The binder covered a mostly helical face near the C-terminal end of an HRDC domain-containing protein from Chryseobacterium, of which the sequence below may be a single domain. This face mixes acidic side chains and lysines with small greasy patches, and one short loop leads into one of its helices. The binder is an antibody Fv: VH sat on the helix ends rich in glutamate, while VL covered the loop and the helices beside it. Structures and outcomes alike were computed, not measured, so experiments could disagree with them, and whether any of these designs really binds is unknown.

Target sequence: MMKIKVLQIRISERFQHPDECLVNDFLDRHEIIQMNAKLIEDETNYWSILIYYKNKSASTVPQKFFVASEKELSEDEKLIFSELRKWRMSKSKDLRLMPFMICHNTHLFSIAKYKPQTAEELLHIKGFNESKIKKYGLEIIEVLQNV

Starting design, VH then VL: VH: QVQLQQSDAELVKPGASVKISCKASGYTFTYVKIHWVKQKPEQGLEWIGYINLENGETKYNEKFKGKATLTADKSSSTAYMQLNSLTSEDSAVYFCKMGAIAYWGQGTTLTVSS VL: DIVMTQSQKFMSTSLGNRVSVTCKASQNIRNHLAWFQQKPGQSPKTLIYSASWQYSGVPDRFTGSGSGTDFTLTINNVQSEDLAEYFCQQWLELPLTFGGGTKLEIK

The two are predicted to dock like this:
């Protein structure tokens, strides 16, 4: 059954990225039939987005980016995954931890495909929280910047 | 632990060339970009360029094309920066970095004096 | 090229105060901003990356805020060891560019 939602993306340094995240979360949780956008001029300009959608038979939890298998990766993404694995091995030796205690292969698959550039973008990776980002975030971003 | 060890300070005459080294260690991954940054006293930092240690790919700031030449020795994990036709304007501290944001070398002071 | 501007070249404060160092980008860099501390005679050290995330080992009194074009490094409860120069840097695109620096003096 088709439904309608109206969302907005405020054009400002403070609000645009959070608003975009909310819209993308809605798009990920629903089957999208059609979208229309119009720029509204106000004290803070914003995009008004009209979305025609259907409910998925799906979770109500906001979707995070998840890649389950190396087979889902392109050749270039597999190269990134290989570099992330090498980083994880080095880090596990430095900390005297098993590699999975740093992060799982599914985290690395997801990072390789999504290619987060900032700590905030790492929050969209399923299984990554602020604690992991504080410990490893800069190093992961640097690996991606080097490939 | 990632470490960047730069070559010692240099005192050179105008018109000469100098080659500064940056040896990277403490990492196991393959693709490493070594960036070079110039700092003059009481001035900001200027990005010179990078070299990829694995494949030799370089990128240069337009301001430093013709002045700096970046090379690498993959087998020793060492990046080199050659500065040509030195003048007093080239007197600075030169840093190497592994990556765009983190891991700074200790710096190499270059003094160009007649 | 993206120009990074730190309009305050010098700042002076007393121990225990709060200071704010500002940095402005000539175009939207989202959160691709880092803050560095450079003490006299030393290499720069990363304080903040991705605009607001503290690097490992950085005291909690250093915080970053802002996005897009306007960014702020805030130092709470200033200590004597905070005598340094502070630079911002963007990494959204090449060439990497740095702010001109802000020297913090402790009275």
């Amino acid at each position: 059954m088709m439904k309608i939602k109206v969302l907005q993306i405020r054009i400002s340094e403070r609000f645009q990225h959070p608003d975009e995240c909310l819209v993308n979360d809605f798009l990920d949780r629903h089957e999208i039939i059609q979208m229309n956008a119009k720029l509204i001029e106000d004290e803070t300009n914003y995009w008004s987005i009209l979305i025609y959608y259907k409910n998925k038979s799906a979770s109500t939890v906001p979707q995070k980016f998840f890649v389950a298998s190396e087979k889902e990766l392109s050749e270039d993404e597999k190269l990134i995954f290989s570099e992330l694995r090498k980083w994880r091995m080095s880090k596990s030796k430095d900390l005297r931890l098993m590699p999975f205690m740093i992060c799982h292969n599914t985290h690395l698959f997801s990072i390789a495909k999504y290619k987060p550039q900032t700590a905030e973008e790492l929050l969209h990776i399923k299984g990554f929280n602020e604690s992991k980002i504080k410990k490893y975030g800069l190093e992961i971003i640097e690996v991606l910047q080097n490939v | 632990q990632v470490q960047l060890q730069q070559s010692d300070a240099e005192l050179v005459k105008p018109g000469a060339s100098v080659k500064i080294s940056c040896k990277a260690s403490g990492y196991t991954f393959t693709y490493v970009k070594i960036h070079w940054v110039k700092q003059k006293p009481e001035q900001g930092l200027e990005w010179i360029g990078y070299i990829n240690l694995e494949n030799g790919e370089t990128k240069y700031n337009e301001k430093f094309k013709g002045k700096a030449t970046l090379t690498a020795d993959k087998s020793s994990s060492t990046a080199y920066m050659q500065l040509n036709s030195l003048t007093s304007e080239d007197s600075a501290v030169y840093f190497c970095k592994m990556g765009a944001i983190a891991y700074w070398g200790q710096g190499t002071t270059l003094t160009v004096s007649s | 090229d993206i120009v990074m501007t730190q309009s305050q070249k010098f700042m002076s404060t007393s121990l225990g105060n709060r200071v704010s160092v500002t940095c402005k980008a000539s175009q939207n860099i989202r959160n691709h901003l880092a803050w560095f501390q450079q003490k006299p005679g030393q290499s720069p050290k990363t304080l903040i990356y991705s605009a607001s995330w503290q690097y490992s080992g950085v005291p909690d009194r250093f915080t970053g805020s802002g996005s897009g074009t306007d960014f702020t490094l805030t130092i709470n409860n200033v200590q004597s060891e905070d005598l340094a120069e502070y630079f911002c840097q963007q990494w959204l695109e090449l060439p990497l560019t740095f702010g001109g620096g802000t020297k913090l003096e402790i009275k």

Residues are numbered sequentially along each chain. At the start, VH reached the target mainly through CDR-H1 and CDR-H3. Thr28, Thr30, Tyr31 and Lys33 met target residues Glu83, Lys86, Ser90 and Asn146, and Phe29 lay against Trp87. Ala100, Ile101 and Ala102 lined up along Glu142. In VL, Tyr49, Ser50, Trp53 and Tyr55 covered a patch around Ala119, Ile133 and Leu138, with Arg30, Asn31 and His32 near Gln117 and Glu120. This was the first incumbent.

Trial 1 combined two VH swaps in CDR-H3, Ala100Asp/Tyr103Thr, and the pair was strongly disfavored by the calculation. In the incumbent, the backbone of Ala100 hydrogen-bonded to target Glu142, and Tyr103 made only slight contact with Glu139. The model could not place the new side chains reliably. An aspartate so close to Glu142 probably brought charge repulsion, though the share owed to Tyr103Thr is unknown. The incumbent stayed.

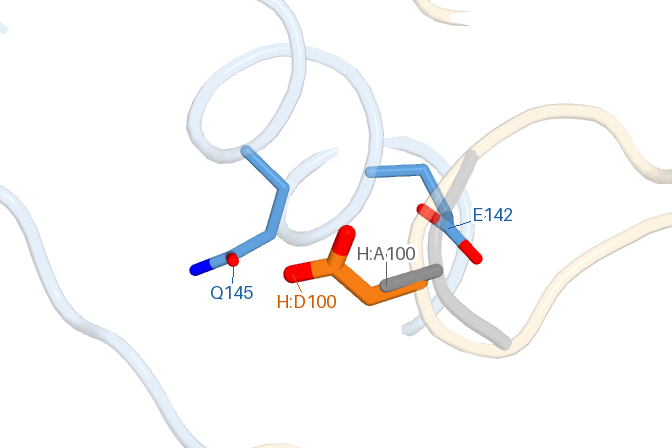
VH Ala100Asp, laid onto the earlier design's pose, with target residues Glu142 and Gln145. Throughout, dashed lines are the polar contacts of just the one model drawn; a bond that most other predictions lack is treated as absent in the text.

Trial 2 made a single VH swap, Gly99Ala, which was predicted to be strongly deleterious. Gly99, also in CDR-H3, only grazed target Glu142 and Asn146, so there was little contact to lose, and the new pose was too uncertain to interpret. The contacts do not explain the size of the drop. One possibility is that the loop needed glycine's small size or flexibility here. The starting design was kept.

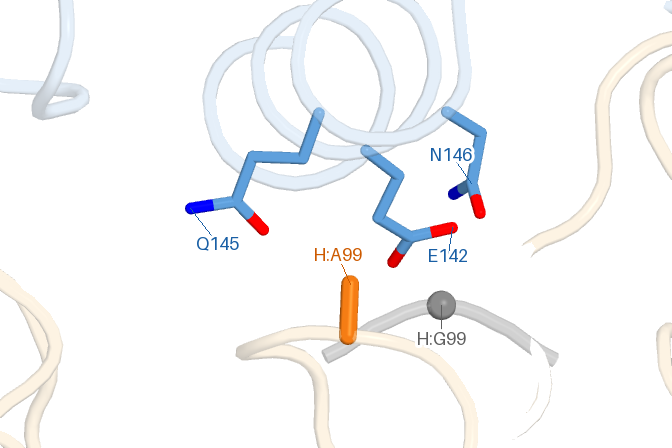
VH Gly99Ala in CDR-H3, with target residues Glu142, Gln145 and Asn146.

Trial 3 was the VH swap Tyr31Phe, in CDR-H1, and it was predicted to be neutral. Tyr31 lay against target Leu79 and Glu83, and its backbone hydrogen-bonded to Glu83. Phe31 kept all of that and added contact with Val147. The swap removed only a hydroxyl, which seems to have mattered little, since the ring and the backbone bond both remained. The incumbent was unchanged.

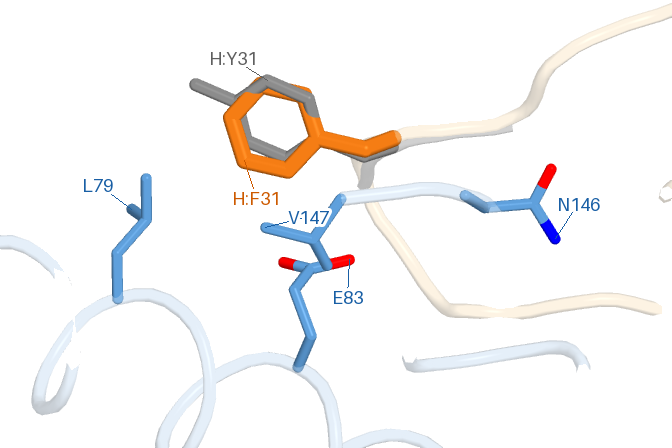
VH Tyr31Phe in CDR-H1, with target residues Leu79, Glu83, Asn146 and Val147.

Trial 4 turned to CDR-L2 with the VL swap Ser50Leu, and the calculation strongly disfavored it. Ser50 touched target Thr118 and Ala119, and its side chain hydrogen-bonded to the backbone of Ala119. No trustworthy position emerged for the leucine. Leucine is bulkier and cannot form that hydrogen bond, which is a likely reason for the loss. The incumbent carried on.

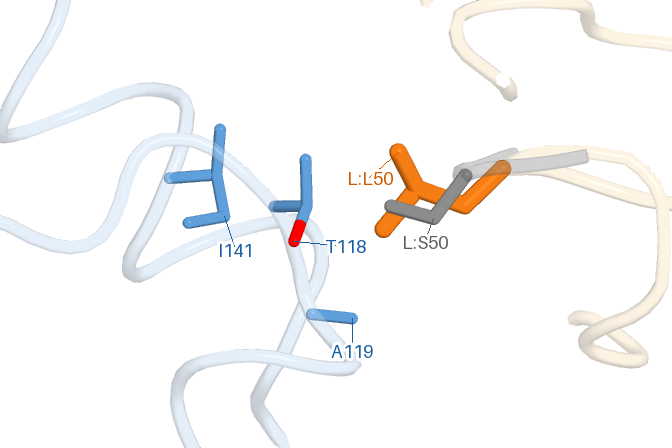
VL Ser50Leu in CDR-L2, with target residues Thr118, Ala119 and Ile141.

Trial 5 tried two VL swaps together, Ser50Arg/Tyr55Trp, a pair predicted to be strongly deleterious. Ser50 had the contacts just described, and Tyr55 rested on target Leu138. Neither replacement was placed with any confidence. Arginine, like leucine, is much larger than serine, so crowding at position 50 is a reasonable suspicion, but this trial could not separate it from the effect of Tyr55Trp. The starting design remained the incumbent.

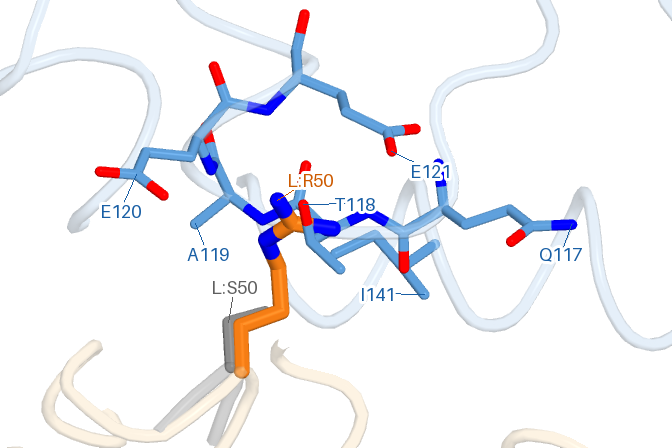
VL Ser50Arg, laid onto the earlier design's pose, with target residues Gln117, Thr118, Ala119, Glu120, Glu121 and Ile141.

Trial 6 returned to CDR-H3 with the VH swaps Met98Leu/Ile101Phe. Together they were strongly disfavored by the calculation. Ile101 lay against target Leu138 and Glu142 and gave a backbone hydrogen bond to Glu142, whereas Met98 made only marginal contact with Glu142. The resulting pose could not be relied on. The larger, aromatic phenylalanine may have fitted poorly where isoleucine had sat, but the two swaps were not tested apart. Neither was carried forward.

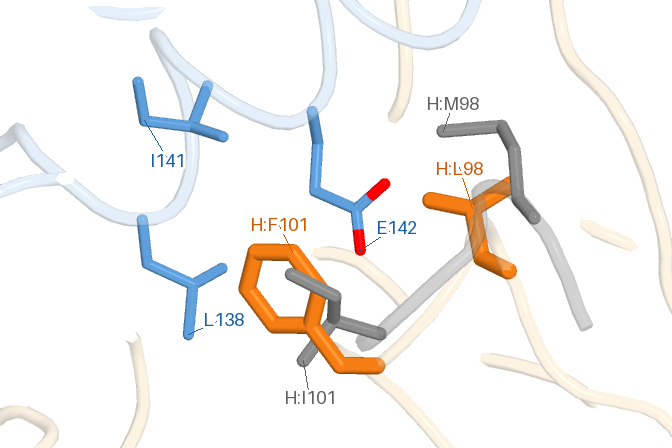
VH Ile101Phe/Met98Leu in CDR-H3, with target residues Leu138, Ile141 and Glu142.

Trial 7 tested the VH swap Ala102Ser, one position further along the loop, and it was predicted to be neutral. Ala102 had touched target Leu138 and Glu142 while its backbone hydrogen-bonded to Glu142. Ser102 kept the backbone bond but lost the side-chain packing. Serine is nearly as small as alanine, so the loop could probably hold its place. The incumbent did not change.

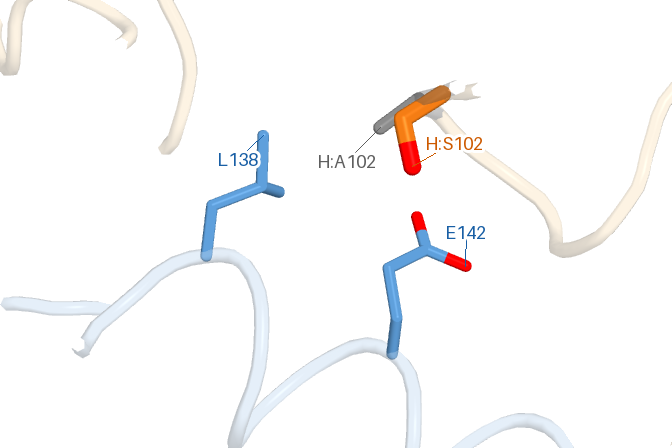
VH Ala102Ser in CDR-H3, with target residues Leu138 and Glu142.

Trial 8 made the VL swap Tyr55Leu alone, and the calculation neither favored nor disfavored it. Tyr55 packed against target Leu138, and so did Leu55. A greasy side chain appears to be enough for this contact, with no clear need for an aromatic ring. The starting design still stood as the incumbent.

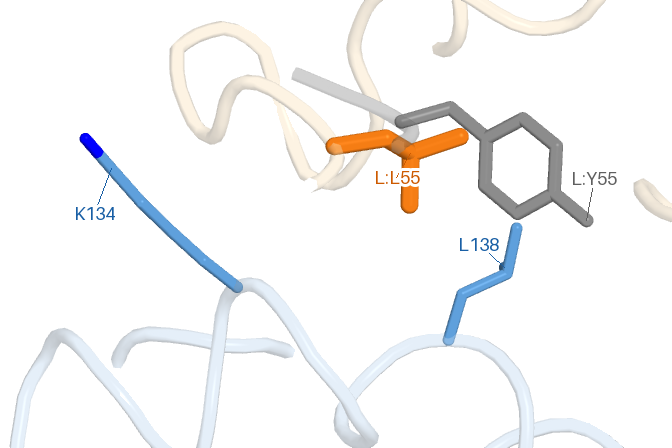
VL Tyr55Leu in CDR-L2, with target residues Lys134 and Leu138.

Trial 9 joined one swap in each chain, VH Tyr31Thr with VL Tyr49Ile, and the combination was predicted to be strongly deleterious. Tyr31 held its place beside target Leu79 and Glu83. Tyr49, a framework residue, lay against Ala119, Gly137, Leu138 and Ile141, and its side chain hydrogen-bonded to the backbone of Ile133 and Leu138. The model gave no clear picture of the replacements. Isoleucine cannot make those side-chain hydrogen bonds, and threonine has no ring, so either swap could have contributed. The incumbent was retained.

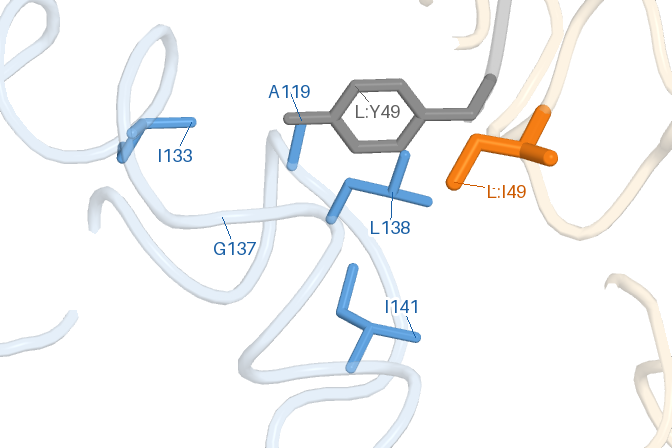
VL Tyr49Ile, with target residues Ala119, Ile133, Gly137, Leu138 and Ile141.

Trial 10 was the VH swap Phe29Gln, in CDR-H1, and it was favored by the calculation. Phe29 had packed on target Trp87; Gln29 kept that contact and also reached Val143. A flexible, polar side chain may suit this site better than a phenylalanine ring, although one extra contact is only a partial explanation. The design with Gln29 became the incumbent.

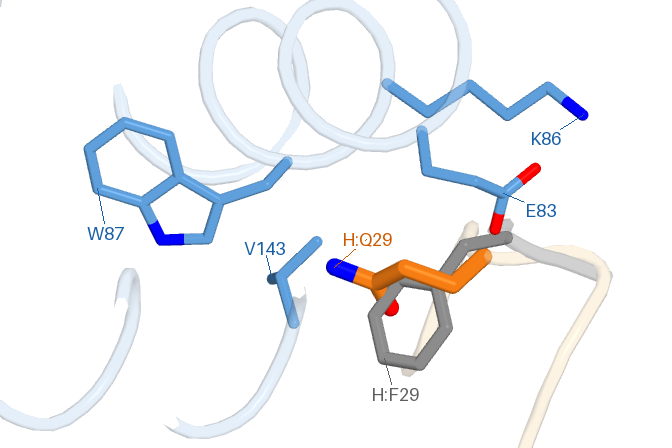
VH Phe29Gln, with the old binder laid onto the new pose, and target residues Glu83, Lys86, Trp87 and Val143.

Trial 11 repeated the VH swap Tyr31Phe, now beside Gln29, and again it was predicted to be neutral. The contacts changed as before: packing on target Leu79 and Glu83 and the backbone bond to Glu83 persisted, and Val147 was added. The tyrosine hydroxyl thus looked dispensable in this background too. The Gln29 design, with Tyr31, stayed in place.

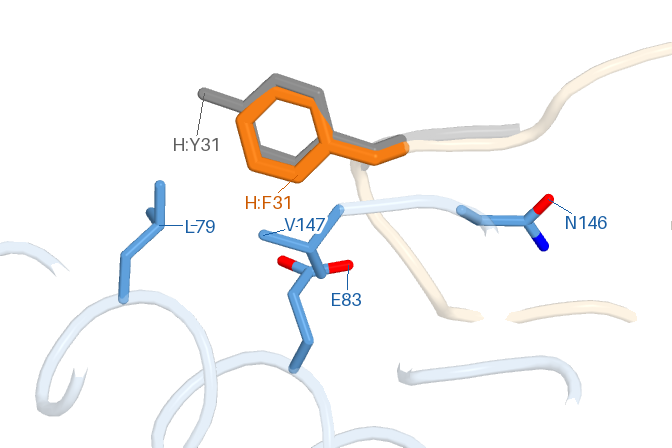
VH Tyr31Phe beside Gln29, with target residues Leu79, Glu83, Asn146 and Val147.

Trial 12 paired VH Tyr31Asn with VL Trp91Tyr, and the pair was strongly disfavored by the calculation. Asn31 lost the packing on target Leu79 and the backbone bond to Glu83, keeping only light contact with Glu83 and Asn146. In CDR-L3, Trp91 had packed on Gln117, Thr118 and Ile141, while Tyr91 just brushed Gln145. A new backbone bond from VH Gln1 to Asp94 and packing of Ala102 on Glu142 did not make up for this. Asparagine's lack of a ring probably hurt, but the cost of each swap remains unknown. The incumbent held.

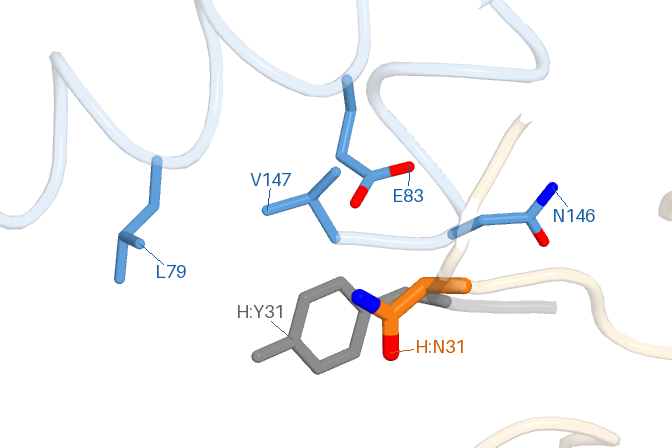
VH Tyr31Asn in CDR-H1, with target residues Leu79, Glu83, Asn146 and Val147.

Trial 13 placed an acid at the same position with the VH swap Tyr31Asp, and this single swap was predicted to be strongly deleterious. Tyr31's packing on target Leu79 and Glu83 was at stake, and the model offered no dependable pose for Asp31. Aspartate removes the ring and puts a negative charge near Glu83, and both changes would be expected to weaken binding. The Gln29 design was kept.

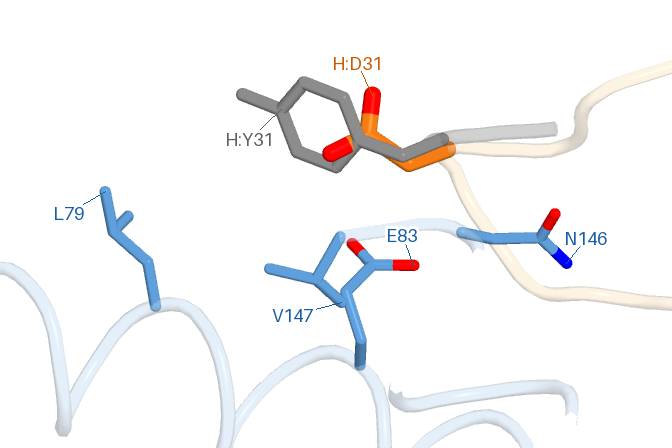
VH Tyr31Asp in CDR-H1, with target residues Leu79, Glu83, Asn146 and Val147.

Trial 14 tested the VH swap Thr28Asp, at the start of CDR-H1, and it was predicted to be neutral. Thr28's side chain had hydrogen-bonded to the backbone of target Lys86, and the residue packed on Ser90. Asp28 gave up that bond but formed a salt bridge with Lys93, touched Lys86 and Ser90, and came with a backbone bond from Gln1 to Asp94. The attraction between opposite charges may simply have offset the lost hydrogen bond. Thr28 remained in the incumbent.

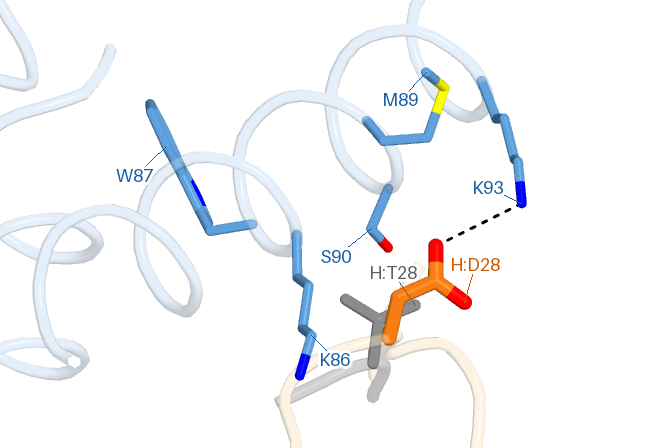
VH Thr28Asp in CDR-H1, with target residues Lys86, Trp87, Met89, Ser90 and Lys93.

Trial 15 combined two VL swaps, Asn31Gly/Ser52Arg, and the pair was predicted to be beneficial. Asn31 had been making marginal contact with target Glu120, and Gly31 made equally marginal contact with Thr118. Ser52 had no lasting contact, whereas Arg52 formed a salt bridge with Glu120. Trp53 also came to pack on Glu120, while Tyr49 lost its packing on Ile141. Opposite charges at Arg52 and Glu120 offer a plausible reason for the gain, but no trial separated the two swaps. Both were carried forward in a new incumbent.

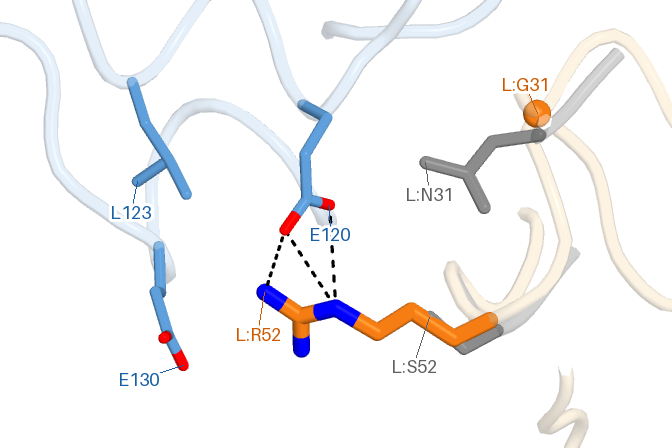
VL Ser52Arg/Asn31Gly, with target residues Glu120, Leu123 and Glu130.

Trial 16 joined VH Asn52Glu to VL Trp91Gln, and the result was predicted to be neutral. Asn52 had barely met target Asn146, and Trp91 had by now only loose contact with Gln117, Thr118, Ile141 and Gln145; both replacements lost steady contact altogether. Elsewhere, Gln29's side chain bonded to the backbone of Glu83 and His32 packed on Gln117, while Thr28 lost its bond to the Lys86 backbone and Tyr49 its bond to the Ile133 backbone. These gains and losses may have roughly cancelled. The incumbent was unchanged.

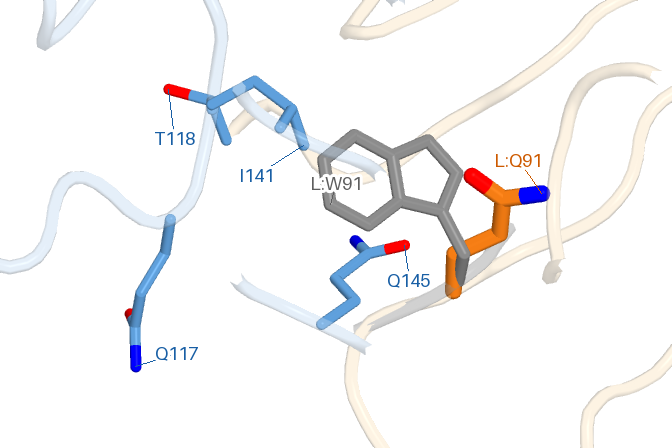
VL Trp91Gln in CDR-L3, with target residues Gln117, Thr118, Ile141 and Gln145.

Trial 17 altered two neighbors in CDR-H1 with the VH swaps Thr30Tyr/Tyr31Leu, and together they were disfavored by the calculation. Thr30 had hydrogen-bonded to target Glu83 through its backbone and to Glu83 and Lys86 through its side chain. Tyr30 instead packed on Trp87, Ser90 and Val143, with a backbone bond to Asn146, and Leu31 moved onto Glu142. Thr28's bond to the Lys86 backbone and Gln29's packing on Val143 also disappeared. The new greasy contacts probably did not repay the lost polar ones, though the blame cannot be divided between the swaps. The incumbent from trial 15 stood.

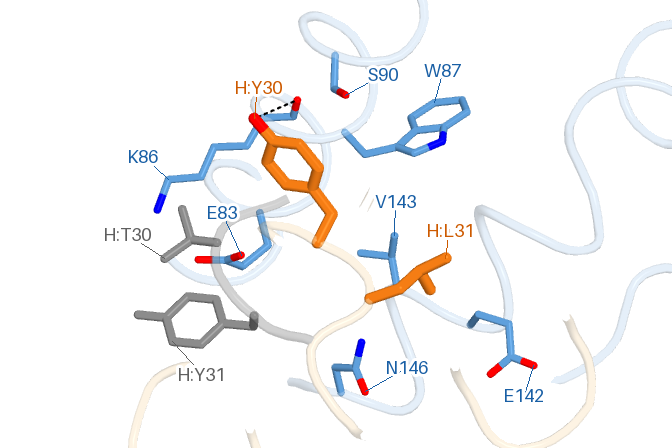
VH Thr30Tyr/Tyr31Leu, with the old binder laid onto the new pose, and target residues Glu83, Lys86, Trp87, Ser90, Glu142, Val143 and Asn146.

The overall best was therefore the design carrying VH Phe29Gln and VL Asn31Gly/Ser52Arg. It was strongly favored over the starting design by the calculation, with moderate confidence in its modelled interface.

Best design, VH then VL: VH: QVQLQQSDAELVKPGASVKISCKASGYTQTYVKIHWVKQKPEQGLEWIGYINLENGETKYNEKFKGKATLTADKSSSTAYMQLNSLTSEDSAVYFCKMGAIAYWGQGTTLTVSS VL: DIVMTQSQKFMSTSLGNRVSVTCKASQNIRGHLAWFQQKPGQSPKTLIYSARWQYSGVPDRFTGSGSGTDFTLTINNVQSEDLAEYFCQQWLELPLTFGGGTKLEIK

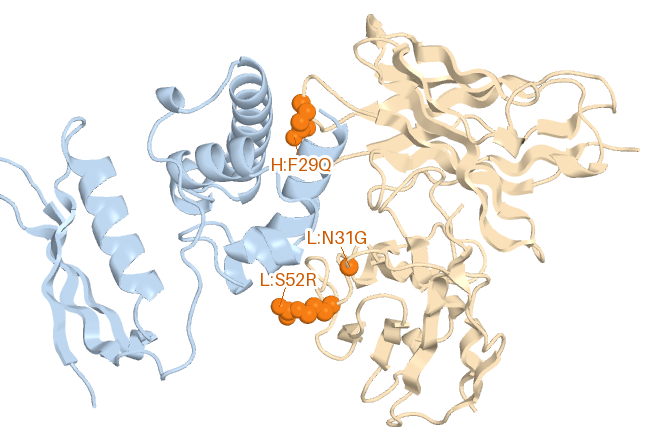
The whole complex, target in pale blue and binder in pale orange, with the side chains that differ from the start, VH Gln29 and VL Gly31 and Arg52, as orange spheres.

For this target, the predictions favor a VH whose CDR-H1 lies along Glu83, Lys86 and Asn146. Position 31 wants an aromatic ring against Leu79 and Glu83: phenylalanine served as well as tyrosine, aspartate was strongly disfavored, and the asparagine, threonine and leucine variants all fared worse, though each came with another swap. Glutamine is preferred to phenylalanine at 29. Position 28 tolerates threonine or aspartate, and threonine at 30 is the safer choice, since its one replacement was tested only in a pair.

CDR-H3 should stay small and run its backbone along Glu142. Gly99 is best left alone, and serine is acceptable at 102. An acid at 100 or a larger ring at 101 looks risky, but both were tried only in company.

In VL, position 50 wants a small serine beside Ala119; leucine was strongly disfavored, and arginine failed within a pair. Position 55 needs only a greasy contact with Leu138, from tyrosine or leucine. Tyr49 is worth keeping for its packing and side-chain hydrogen bonds, although its one replacement was never isolated. A positive charge at 52 is a promising match for Glu120, with the gain shared with Gly31. Trp91 is harder to judge, because its two replacements came in pairs with different outcomes. Above all, the predictions advise against adding negative charge next to Glu83 and, more tentatively, Glu142, and against bulk where the binder meets Ala119.